Interviewer: What is the chemical problem at this site?

Designer: It is a mixed surface. The target is a carrier domain-containing protein from Amycolatopsis, and the face in question is mostly helical. Greasy side chains (L36, V39, F58, V59) sit among small polar serines (S35, S42, S55) and acids (D34, E40, E43). A binder has to cover the grease without stranding polar groups or bringing negative charge up against the acids.

Interviewer: The binder is a nanobody, numbered sequentially along the chain. Here are the two starting sequences.

Target: MTVYERVEAMLTKAFGVEPEAISREATFDEMDLDSLAQVEFSEVLSEAFGFDLDSEEFVKLENLGELIDMLERQEARA
Starting binder: QVQLVETGGGLVQPGGSLRLSCTASGFTFSKNWMTWYRQAPGKQRELVAVIEPDGVTTNYTDSVRGRFTISRDNTKNMVYLQMNSLKPEDTAVYYCNVLLSSSWGQGTQVTVSS

Structure prediction before any mutation:
């Protein structure tokens, strides 16, 4: 499965995000993910991908596409 | 290395208050989200509160909203949790952390019992 497909499944299954709200351009706010949800999401991501995400990089992400690109880069380096 | 030291826990009666402190090092404290978690015996660690670098943007889990206040001092690399109106269900080991860190301190025990 692609990184995008894996992350989309997490958002829908664990966080209740409507599929229609998910796109590379979607911001976390547009997906109704507040700061608590973002912390929980970051933990789920770290566990699923098997590496620690850099917190400074995570908080600078503007949208889902940037997250996907970051995860793809880190996974390719593994 | 991320290092976190929690202090301020203790035994308190229901309705009482405690102030927890956390000293943090090994990362750029002033640019990071800081968190408090708690873990009751036999339960998973749960997120309690988060505070952003600005020191004013905060959020709380519903069970503590209105009773707990997270704060930070970026000049001292410290984060705090003021716990008021404590209940027996708040009994847990409390941990602070920085966003996305897998390193944990020893925690500080909070026991609410009459």
């Amino acid at each position: 499965m692609t990184v995008y497909e894996r992350v989309e499944a997490m958002l829908t299954k664990a966080f209740g995000v409507e599929p229609e709200a998910i796109s590379r351009e979607a911001t976390f706010d547009e997906m109704d993910l507040d700061s608590l949800a973002q912390v929980e999401f970051s933990e789920v991501l770290s566990e699923a991908f098997g590496f620690d995400l850099d917190s400074e990089e995570f908080v600078k992400l503007e949208n889902l596409g940037e997250l996907i690109d970051m995860l793809e880069r880190q996974e390719a380096r593994a | 290395q991320v290092q976190l030291v929690e202090t301020g826990g203790g035994l308190v009666q229901p309705g009482g208050s405690l102030r927890l402190s956390c000293t943090a090092s090994g990362f750029t404290f002033s640019k990071n989200w800081m968190t408090w978690y708690r873990q009751a015996p036999g339960k998973q660690r749960e997120l309690v509160a988060v505070i952003e670098p600005d020191g004013v943007t905060t959020n709380y889990t519903d069970s503590v909203r209105g009773r707990f206040t997270i704060s930070r001092d970026n000049t001292k690399n410290m984060v705090y949790l003021q716990m008021n109106s404590l209940k027996p269900e708040d009994t847990a080991v409390y941990y602070c952390n920085v966003l996305l860190s897998s390193s944990w301190g020893q925690g500080t025990q909070v026991t609410v019992s009459s």

Designer: One caution covers everything that follows: the structures and the outcomes alike are computed, and no experiment has checked any of them.

Interviewer: Take L100G first. L100 is in CDR3, and in the parent it lies against the target's S42, L53, S55 and F58. Would you expect losing that side chain to help the binder engage the target?

Designer: Yes, the prediction is that it helps, and the variant becomes the parent. G100 now makes a backbone-to-backbone hydrogen bond with the target's L53, while neighbouring L99 gains contact with S42. Perhaps the bulky leucine was keeping the loop from settling closer, though that is an inference.

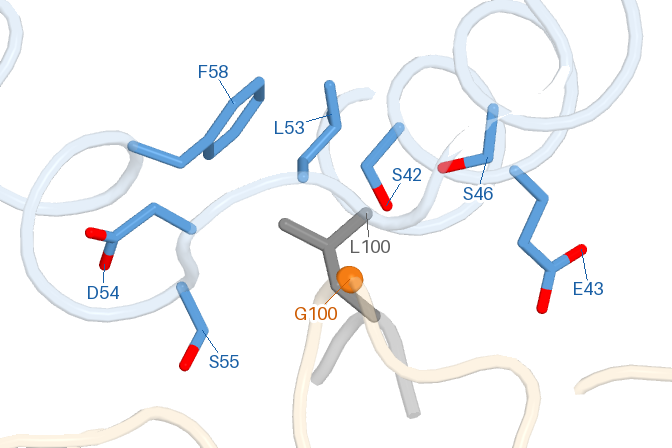
Close-up of L100G, with the old side chain in gray, the new residue in orange and target residues including S42, L53, S55 and F58 in blue. Throughout, dashed lines are the polar contacts of just the one model drawn; a bond that most other predictions lack is treated as absent in the text.

Interviewer: Next door is L99F. L99 touches the target's V39, S42, S55 and F58. Describe the change in predicted affinity.

Designer: Predicted affinity rises, so F99 is carried forward. The ring keeps all four contacts and adds V59, and the residue's backbone hydrogen-bonds to S55. There are costs: the binder's N32 and N59 lose hydrogen bonds to S55 and D34, and T28 loses one to E56. A broad aromatic surface probably suits this greasy patch well enough to outweigh them.

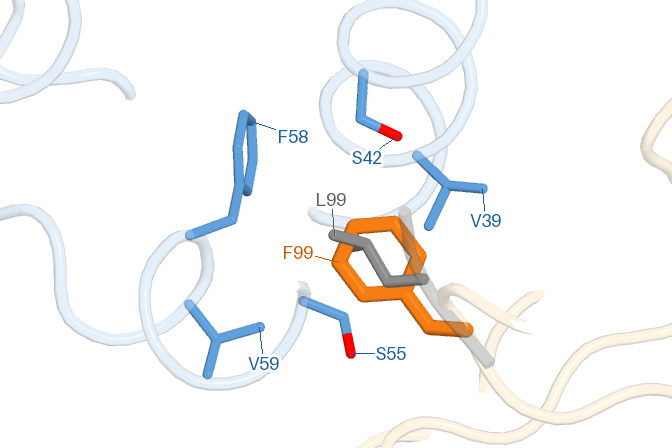
Close-up of L99F beside the target's V39, S42, S55, F58 and V59.

Interviewer: Now G100N, back at the neighbouring position. In the current parent, G100 only grazes the target's S55. Please excuse the basic question, but what does the mutation do to affinity for the target?

Designer: It is predicted to reduce it, so the parent keeps G100. The asparagine does find partners: its side chain hydrogen-bonds to the backbone of the target's L53 and rests against S55. But F99 loses its own backbone hydrogen bond to S55. A likely reading is that the added side chain disturbs its more important neighbour.

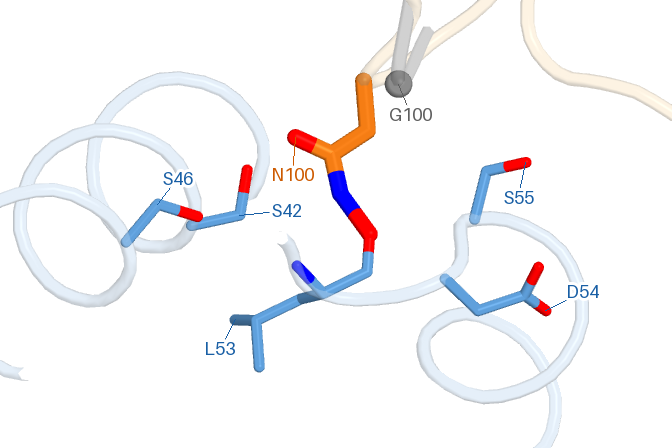
Close-up of G100N near the target's S42, L53 and S55.

Interviewer: F99H keeps a ring but makes it more polar. F99 covers V39, S42, S55, F58 and V59 on the target. Assuming this variant were built, would it beat the running best?

Designer: Probably not; it is predicted to fall far short, and the parent is unchanged. H99 still reaches V39 and F58, gains a hydrogen bond to S42 and keeps the backbone one to S55, but contact with V59 goes. The likely problem is polarity: histidine pays more than phenylalanine to leave water for a greasy surface, and one new hydrogen bond doesn't seem to cover that.

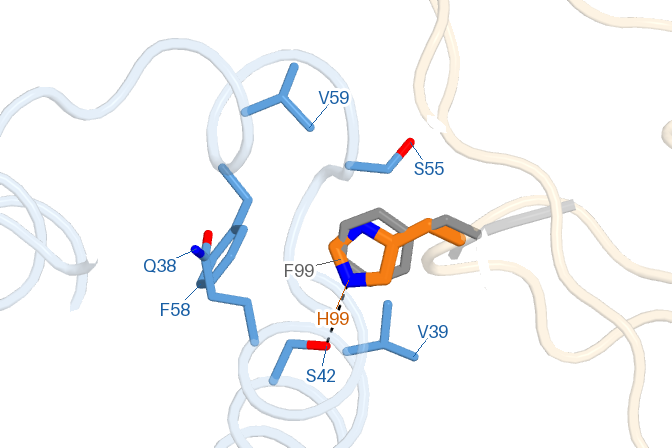
Close-up of F99H against the target's V39, S42, S55, F58 and V59.

Interviewer: And F99A, which removes the ring from that same five-residue patch? Would it likely compromise the binder's hold on the target?

Designer: Yes, severely, according to the prediction, so F99 stays. A99 touches only V39, and the whole modelled pose shifts. The binder's E52 leaves S35, N59 trades D34 for L36, and S102 picks up a hydrogen bond to D52. Alanine is probably just too small to cover the patch.

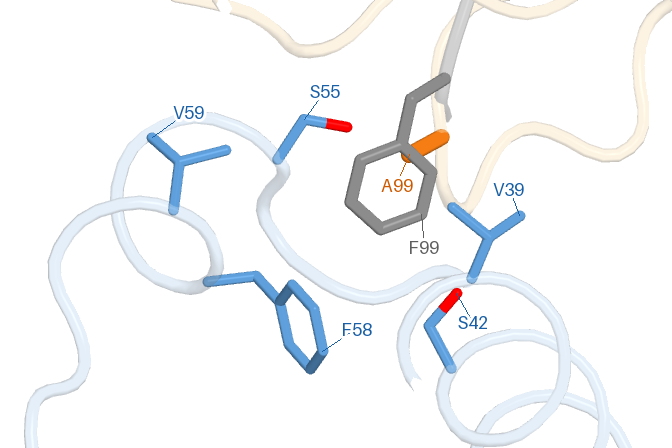
Close-up of F99A beside the target's V39, S42, S55, F58 and V59.

Interviewer: Let's move to CDR2. V50 sits against the target's S35, L36 and V39. Would you expect V50W to help, given how much more surface tryptophan offers?

Designer: No, it is expected to hinder engagement badly, and the parent stands. The model finds no placement it can trust, so there are no new contacts to interpret. Size is the natural suspect: tryptophan is far larger than valine, and the space here may not admit it.

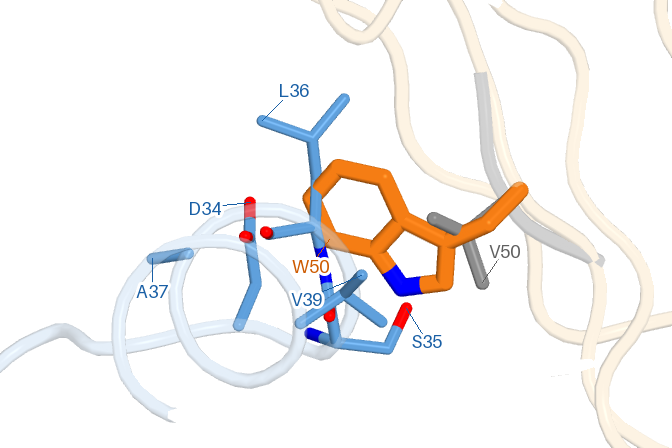
Close-up of V50W, laid onto the earlier design's pose, near the target's S35, L36 and V39.

Interviewer: V50I is much gentler, adding a single carbon where valine meets S35, L36 and V39. Describe the change in predicted affinity.

Designer: It falls, and by a large margin, so V50 is retained. I50 touches the same three target residues. The differences are elsewhere: E52 loses S35 and N59 loses D34, while N32 gains a hydrogen bond to S55. Even one extra carbon may push the neighbouring CDR2 residues out of place. The lesson is that an unchanged list of contacts doesn't guarantee an unchanged fit.

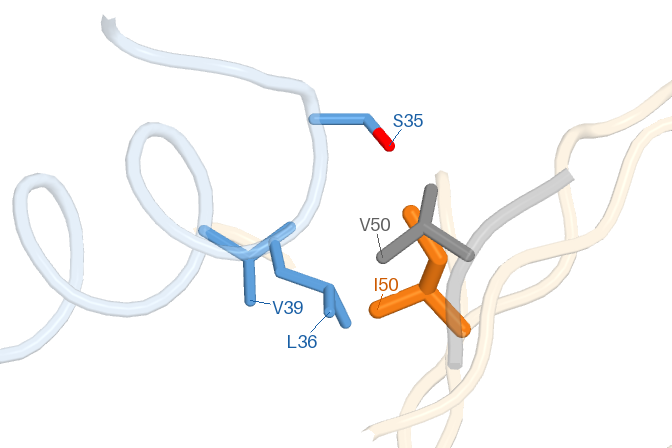
Close-up of V50I against the target's S35, L36 and V39.

Interviewer: Then N59I, also in CDR2. In the parent, N59 lies against the target's D34 and hydrogen-bonds to S35. What does swapping it for isoleucine do to affinity?

Designer: It is predicted to reduce it sharply, and N59 remains. No reliable pose emerges. Isoleucine's side chain can't hydrogen-bond, so it can't replace the link to S35, and it would put grease beside a charged aspartate. That is a plausible cause, not a demonstrated one.

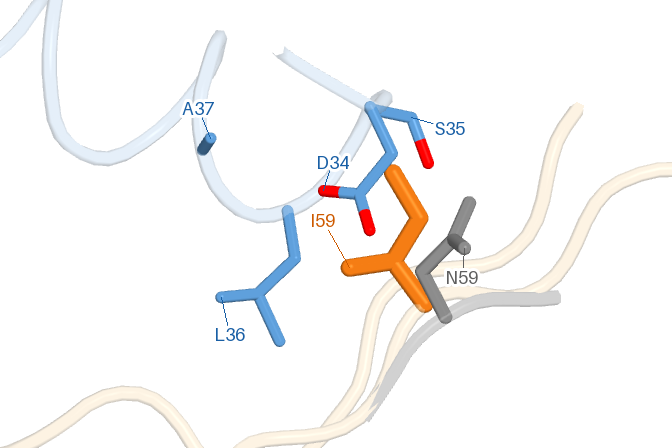
Close-up of N59I, laid onto the earlier design's pose, near the target's D34, S35 and L36.

Interviewer: E52Y is next. The binder's E52 rests against the target's S35. If this variant were built, would it beat the parent?

Designer: Probably not; the prediction puts it far behind, and E52 stays. Y52 still meets S35, and the binder's K31 even forms a salt bridge with the target's E56, while N32 hydrogen-bonds to S55. Against that, N59 loses D34 and F99 loses V59. The gains look good on paper, yet the core contacts probably matter more.

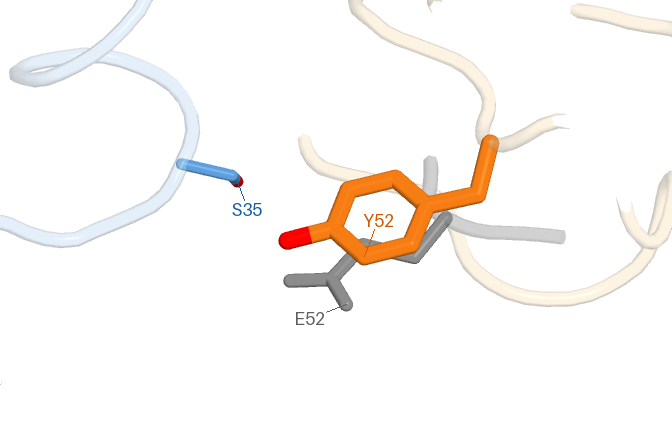
Close-up of E52Y beside the target's S35.

Interviewer: What about E52R, which reverses the charge where E52 meets S35? With acids nearby, would it likely compromise the hold?

Designer: Yes, it is predicted to do so heavily, so the parent keeps its glutamate. R52 hardly makes contact with S35, and no salt bridge to a target acid appears. N59 moves from D34 to L36, and F99 swaps V59 for Q38, while the backbone of S102 gains a hydrogen bond to D52. Positive charge near acids seems to help only if it actually reaches one.

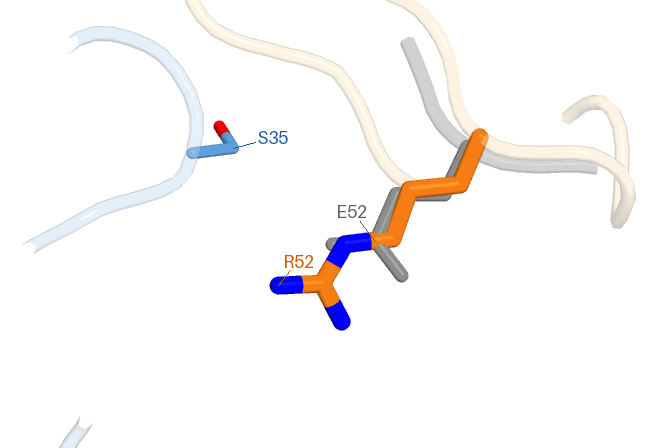
Close-up of E52R beside the target's S35.

Interviewer: Back to V50, with its contacts to S35, L36 and V39. Would you expect V50P to help the binder engage?

Designer: No, the model expects a large loss, and V50 is kept. The pose can't be placed with confidence. Here bulk is a weak explanation, since proline is no larger than valine. Its rigid ring, which also removes the backbone N-H, is a likelier one: it may upset the local shape of CDR2.

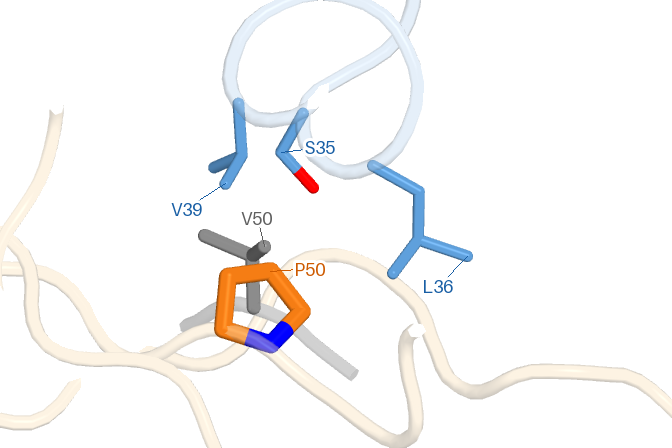
Close-up of V50P near the target's S35, L36 and V39.

Interviewer: T58A is a different case, because T58 in CDR2 has no steady contact with the target at all. Describe the change in predicted affinity.

Designer: Predicted affinity rises, and A58 joins the parent. The new alanine has no steady contact with the target either, so the contacts don't explain the gain. An effect within the binder is possible, but nothing here shows one.

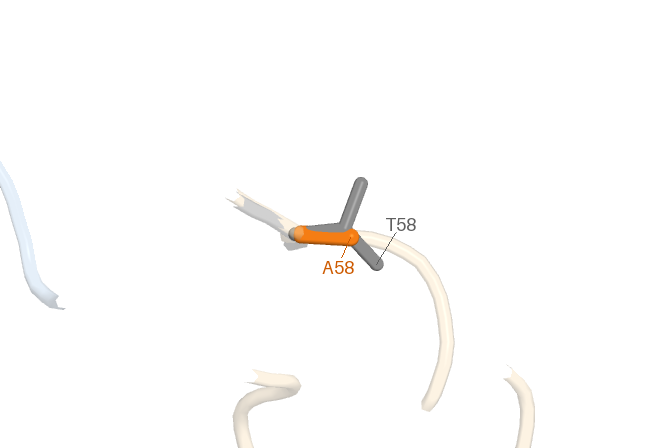
Close-up of T58A, with no target residue near enough to be drawn.

Interviewer: With A58 in place, consider N59Y. N59 still touches D34 and hydrogen-bonds to S35. Tyrosine can hydrogen-bond too, so what does it do to affinity?

Designer: It is predicted to lower it greatly, and N59 stays put. The modelled interface has no dependable pose. Tyrosine keeps a polar group, but carries it at the end of a much larger ring, so size is a reasonable suspect.

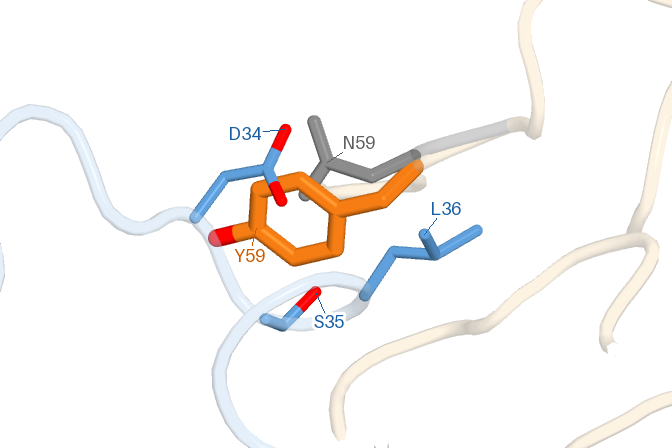
Close-up of N59Y, laid onto the earlier design's pose, near the target's D34, S35 and L36.

Interviewer: N59D is nearly the same size as the asparagine that meets D34 and S35. Would that variant beat the running best?

Designer: Most likely not; it is predicted to land far below, and the parent is unchanged. D59 now sits close to the target's D34, negative near negative, and leans on L36. The pose shifts: E52 leaves S35, and F99 loses both V59 and its backbone hydrogen bond to S55. N32 gains a hydrogen bond to S55 and T35 reaches V39, apparently without compensating. Charge repulsion is the simplest explanation.

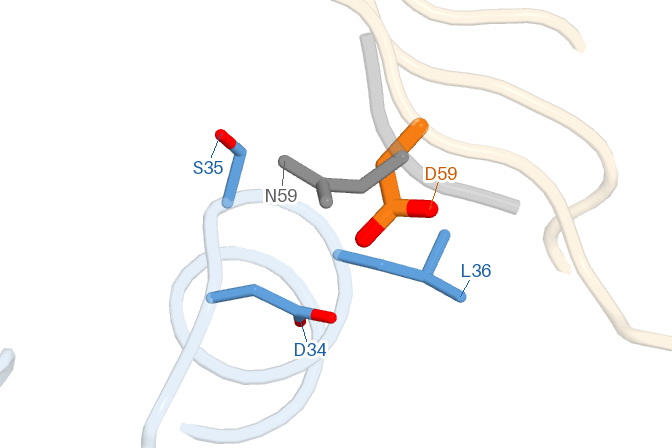
Close-up of N59D near the target's D34, S35 and L36.

Interviewer: N59I comes up again, this time with A58 in the background. N59's contacts, D34 and S35, are as before. Would isoleucine likely compromise the hold?

Designer: Yes, and strongly, by the same kind of prediction, so N59 persists. Once more the model gives no trustworthy placement. The earlier inference still fits: a purely greasy side chain can't supply the hydrogen bond to S35. The T58A background doesn't rescue it.

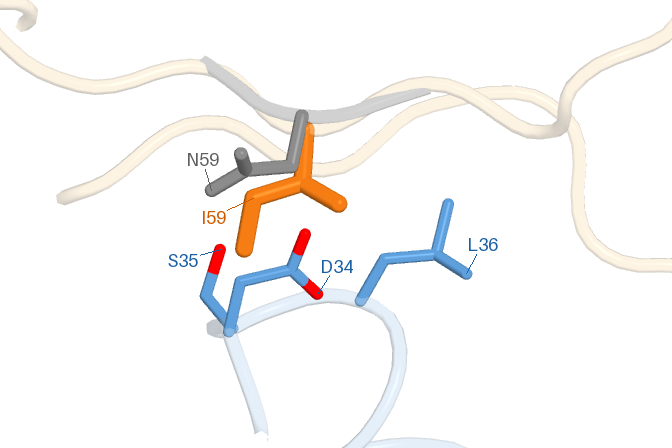
Close-up of N59I in the A58 background, laid onto the earlier design's pose, near the target's D34, S35 and L36.

Interviewer: F99L restores the original leucine, now in a binder with G100 and A58. F99 covers V39, S42, S55, F58 and V59. Would you expect the reversal to help?

Designer: No, it is expected to hinder engagement considerably, and F99 is kept. L99 holds V39, S55 and F58, along with the backbone hydrogen bond to S55, but loses S42 and V59. T35 gains V39. Leucine is greasy too, so grease alone seems insufficient; the breadth of the aromatic ring probably counts.

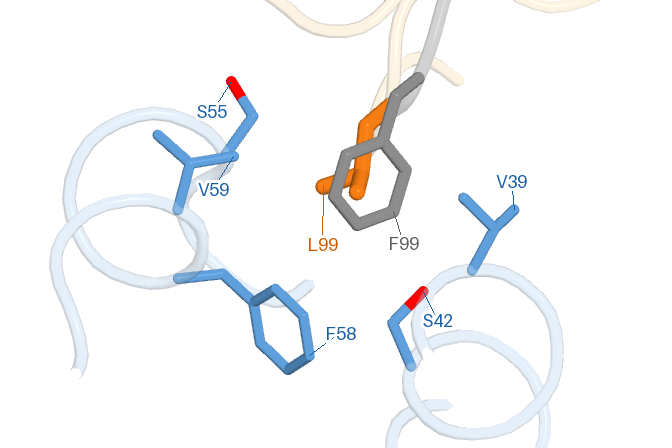
Close-up of F99L against the target's V39, S42, S55, F58 and V59.

Interviewer: N59G strips the side chain from the position that meets D34 and S35. Describe the predicted change in affinity.

Designer: It drops steeply, so the parent holds on to N59. G59 merely brushes S35 and L36. With no side chain, it can't make asparagine's hydrogen bond to S35 or fill its place beside D34, which probably accounts for much of the loss.

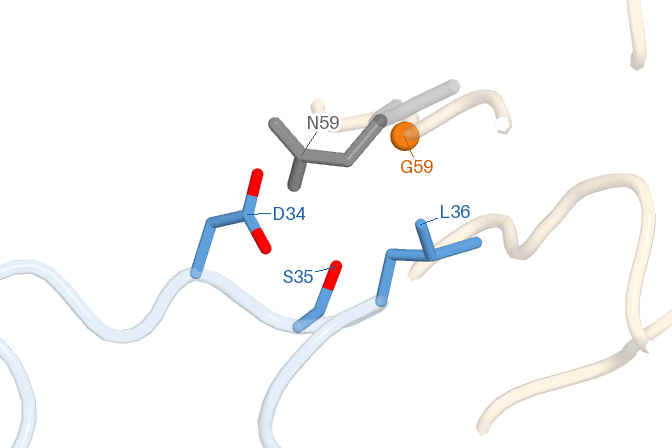
Close-up of N59G near the target's D34, S35 and L36.

Interviewer: In CDR1, W33 spans the target's S35, Q38, V39 and V59. W33F keeps an aromatic ring. What does it do to affinity?

Designer: It is predicted to cut it substantially, and W33 stays. F33 keeps S35, Q38 and V59 but loses V39, while N32 gains a hydrogen bond to S55. Phenylalanine is smaller than tryptophan, so it probably leaves part of the surface uncovered.

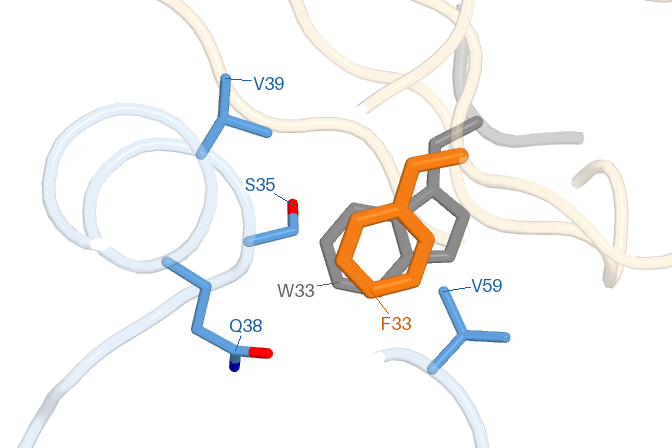
Close-up of W33F beside the target's S35, Q38, V39 and V59.

Interviewer: And V50F, placing a ring where valine meets S35, L36 and V39: would it beat the parent?

Designer: Probably not; it is predicted to fall well short, leaving the parent as it is. The model can't settle on a pose. As with tryptophan, the side chain is likely too large for the space.

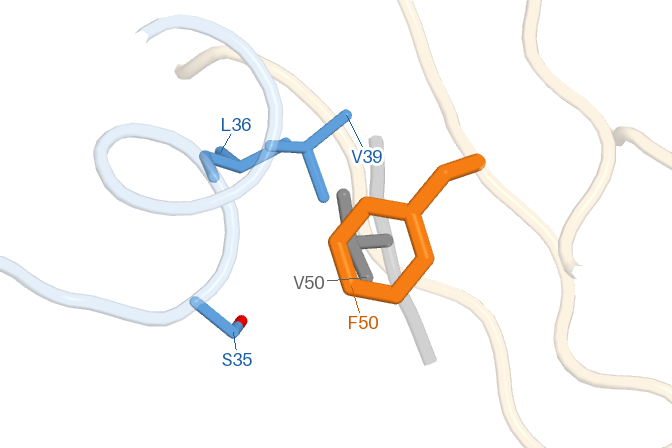
Close-up of V50F near the target's S35, L36 and V39.

Interviewer: So which design is the overall best?

Designer: The parent carrying L99F, L100G and T58A, which is predicted to bind far better than the start.

Best design: QVQLVETGGGLVQPGGSLRLSCTASGFTFSKNWMTWYRQAPGKQRELVAVIEPDGVTANYTDSVRGRFTISRDNTKNMVYLQMNSLKPEDTAVYYCNVFGSSSWGQGTQVTVSS

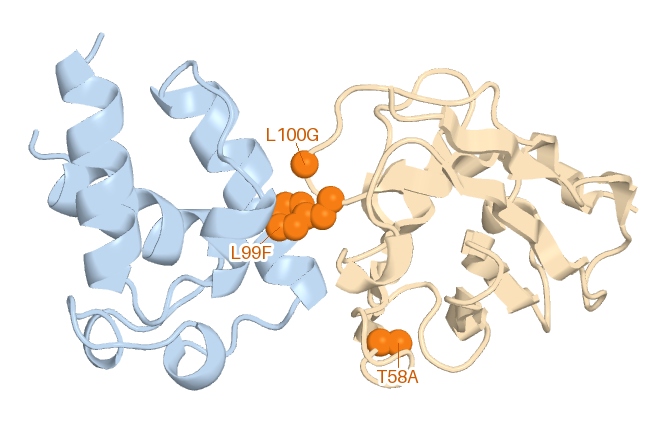
The whole final complex, with the target in pale blue, the binder in pale orange and the side chains that differ from the start as orange spheres.

Interviewer: What does this target want from a binder, then?

Designer: The predictions favor a broad aromatic at 99, over V39, F58 and V59; histidine, alanine and leucine all fare worse there. They favor tryptophan at 33, where phenylalanine, the only alternative tried, falls short. Position 50 wants a compact valine against S35, L36 and V39: larger side chains lose, and so does proline. Position 59 wants a small, neutral, polar side chain. Asparagine meets D34 and S35, while grease, bulk, negative charge or no side chain at all is predicted to cost a great deal.

Interviewer: And the less obvious positions?

Designer: Glutamate at 52 beats tyrosine and arginine, though the reason is less clear. Glycine at 100 is favored over leucine and asparagine, probably because it leaves residue 99 free to settle. Alanine at 58 helps for reasons the contacts don't reveal. In the framework, L47 covers L36, V39 and E40, and Y37 hydrogen-bonds to E43; neither was varied, so their importance is only presumed. What to avoid is bulk at 50, a negative charge at 59 facing D34, and any new contact bought by disturbing F99 or N59.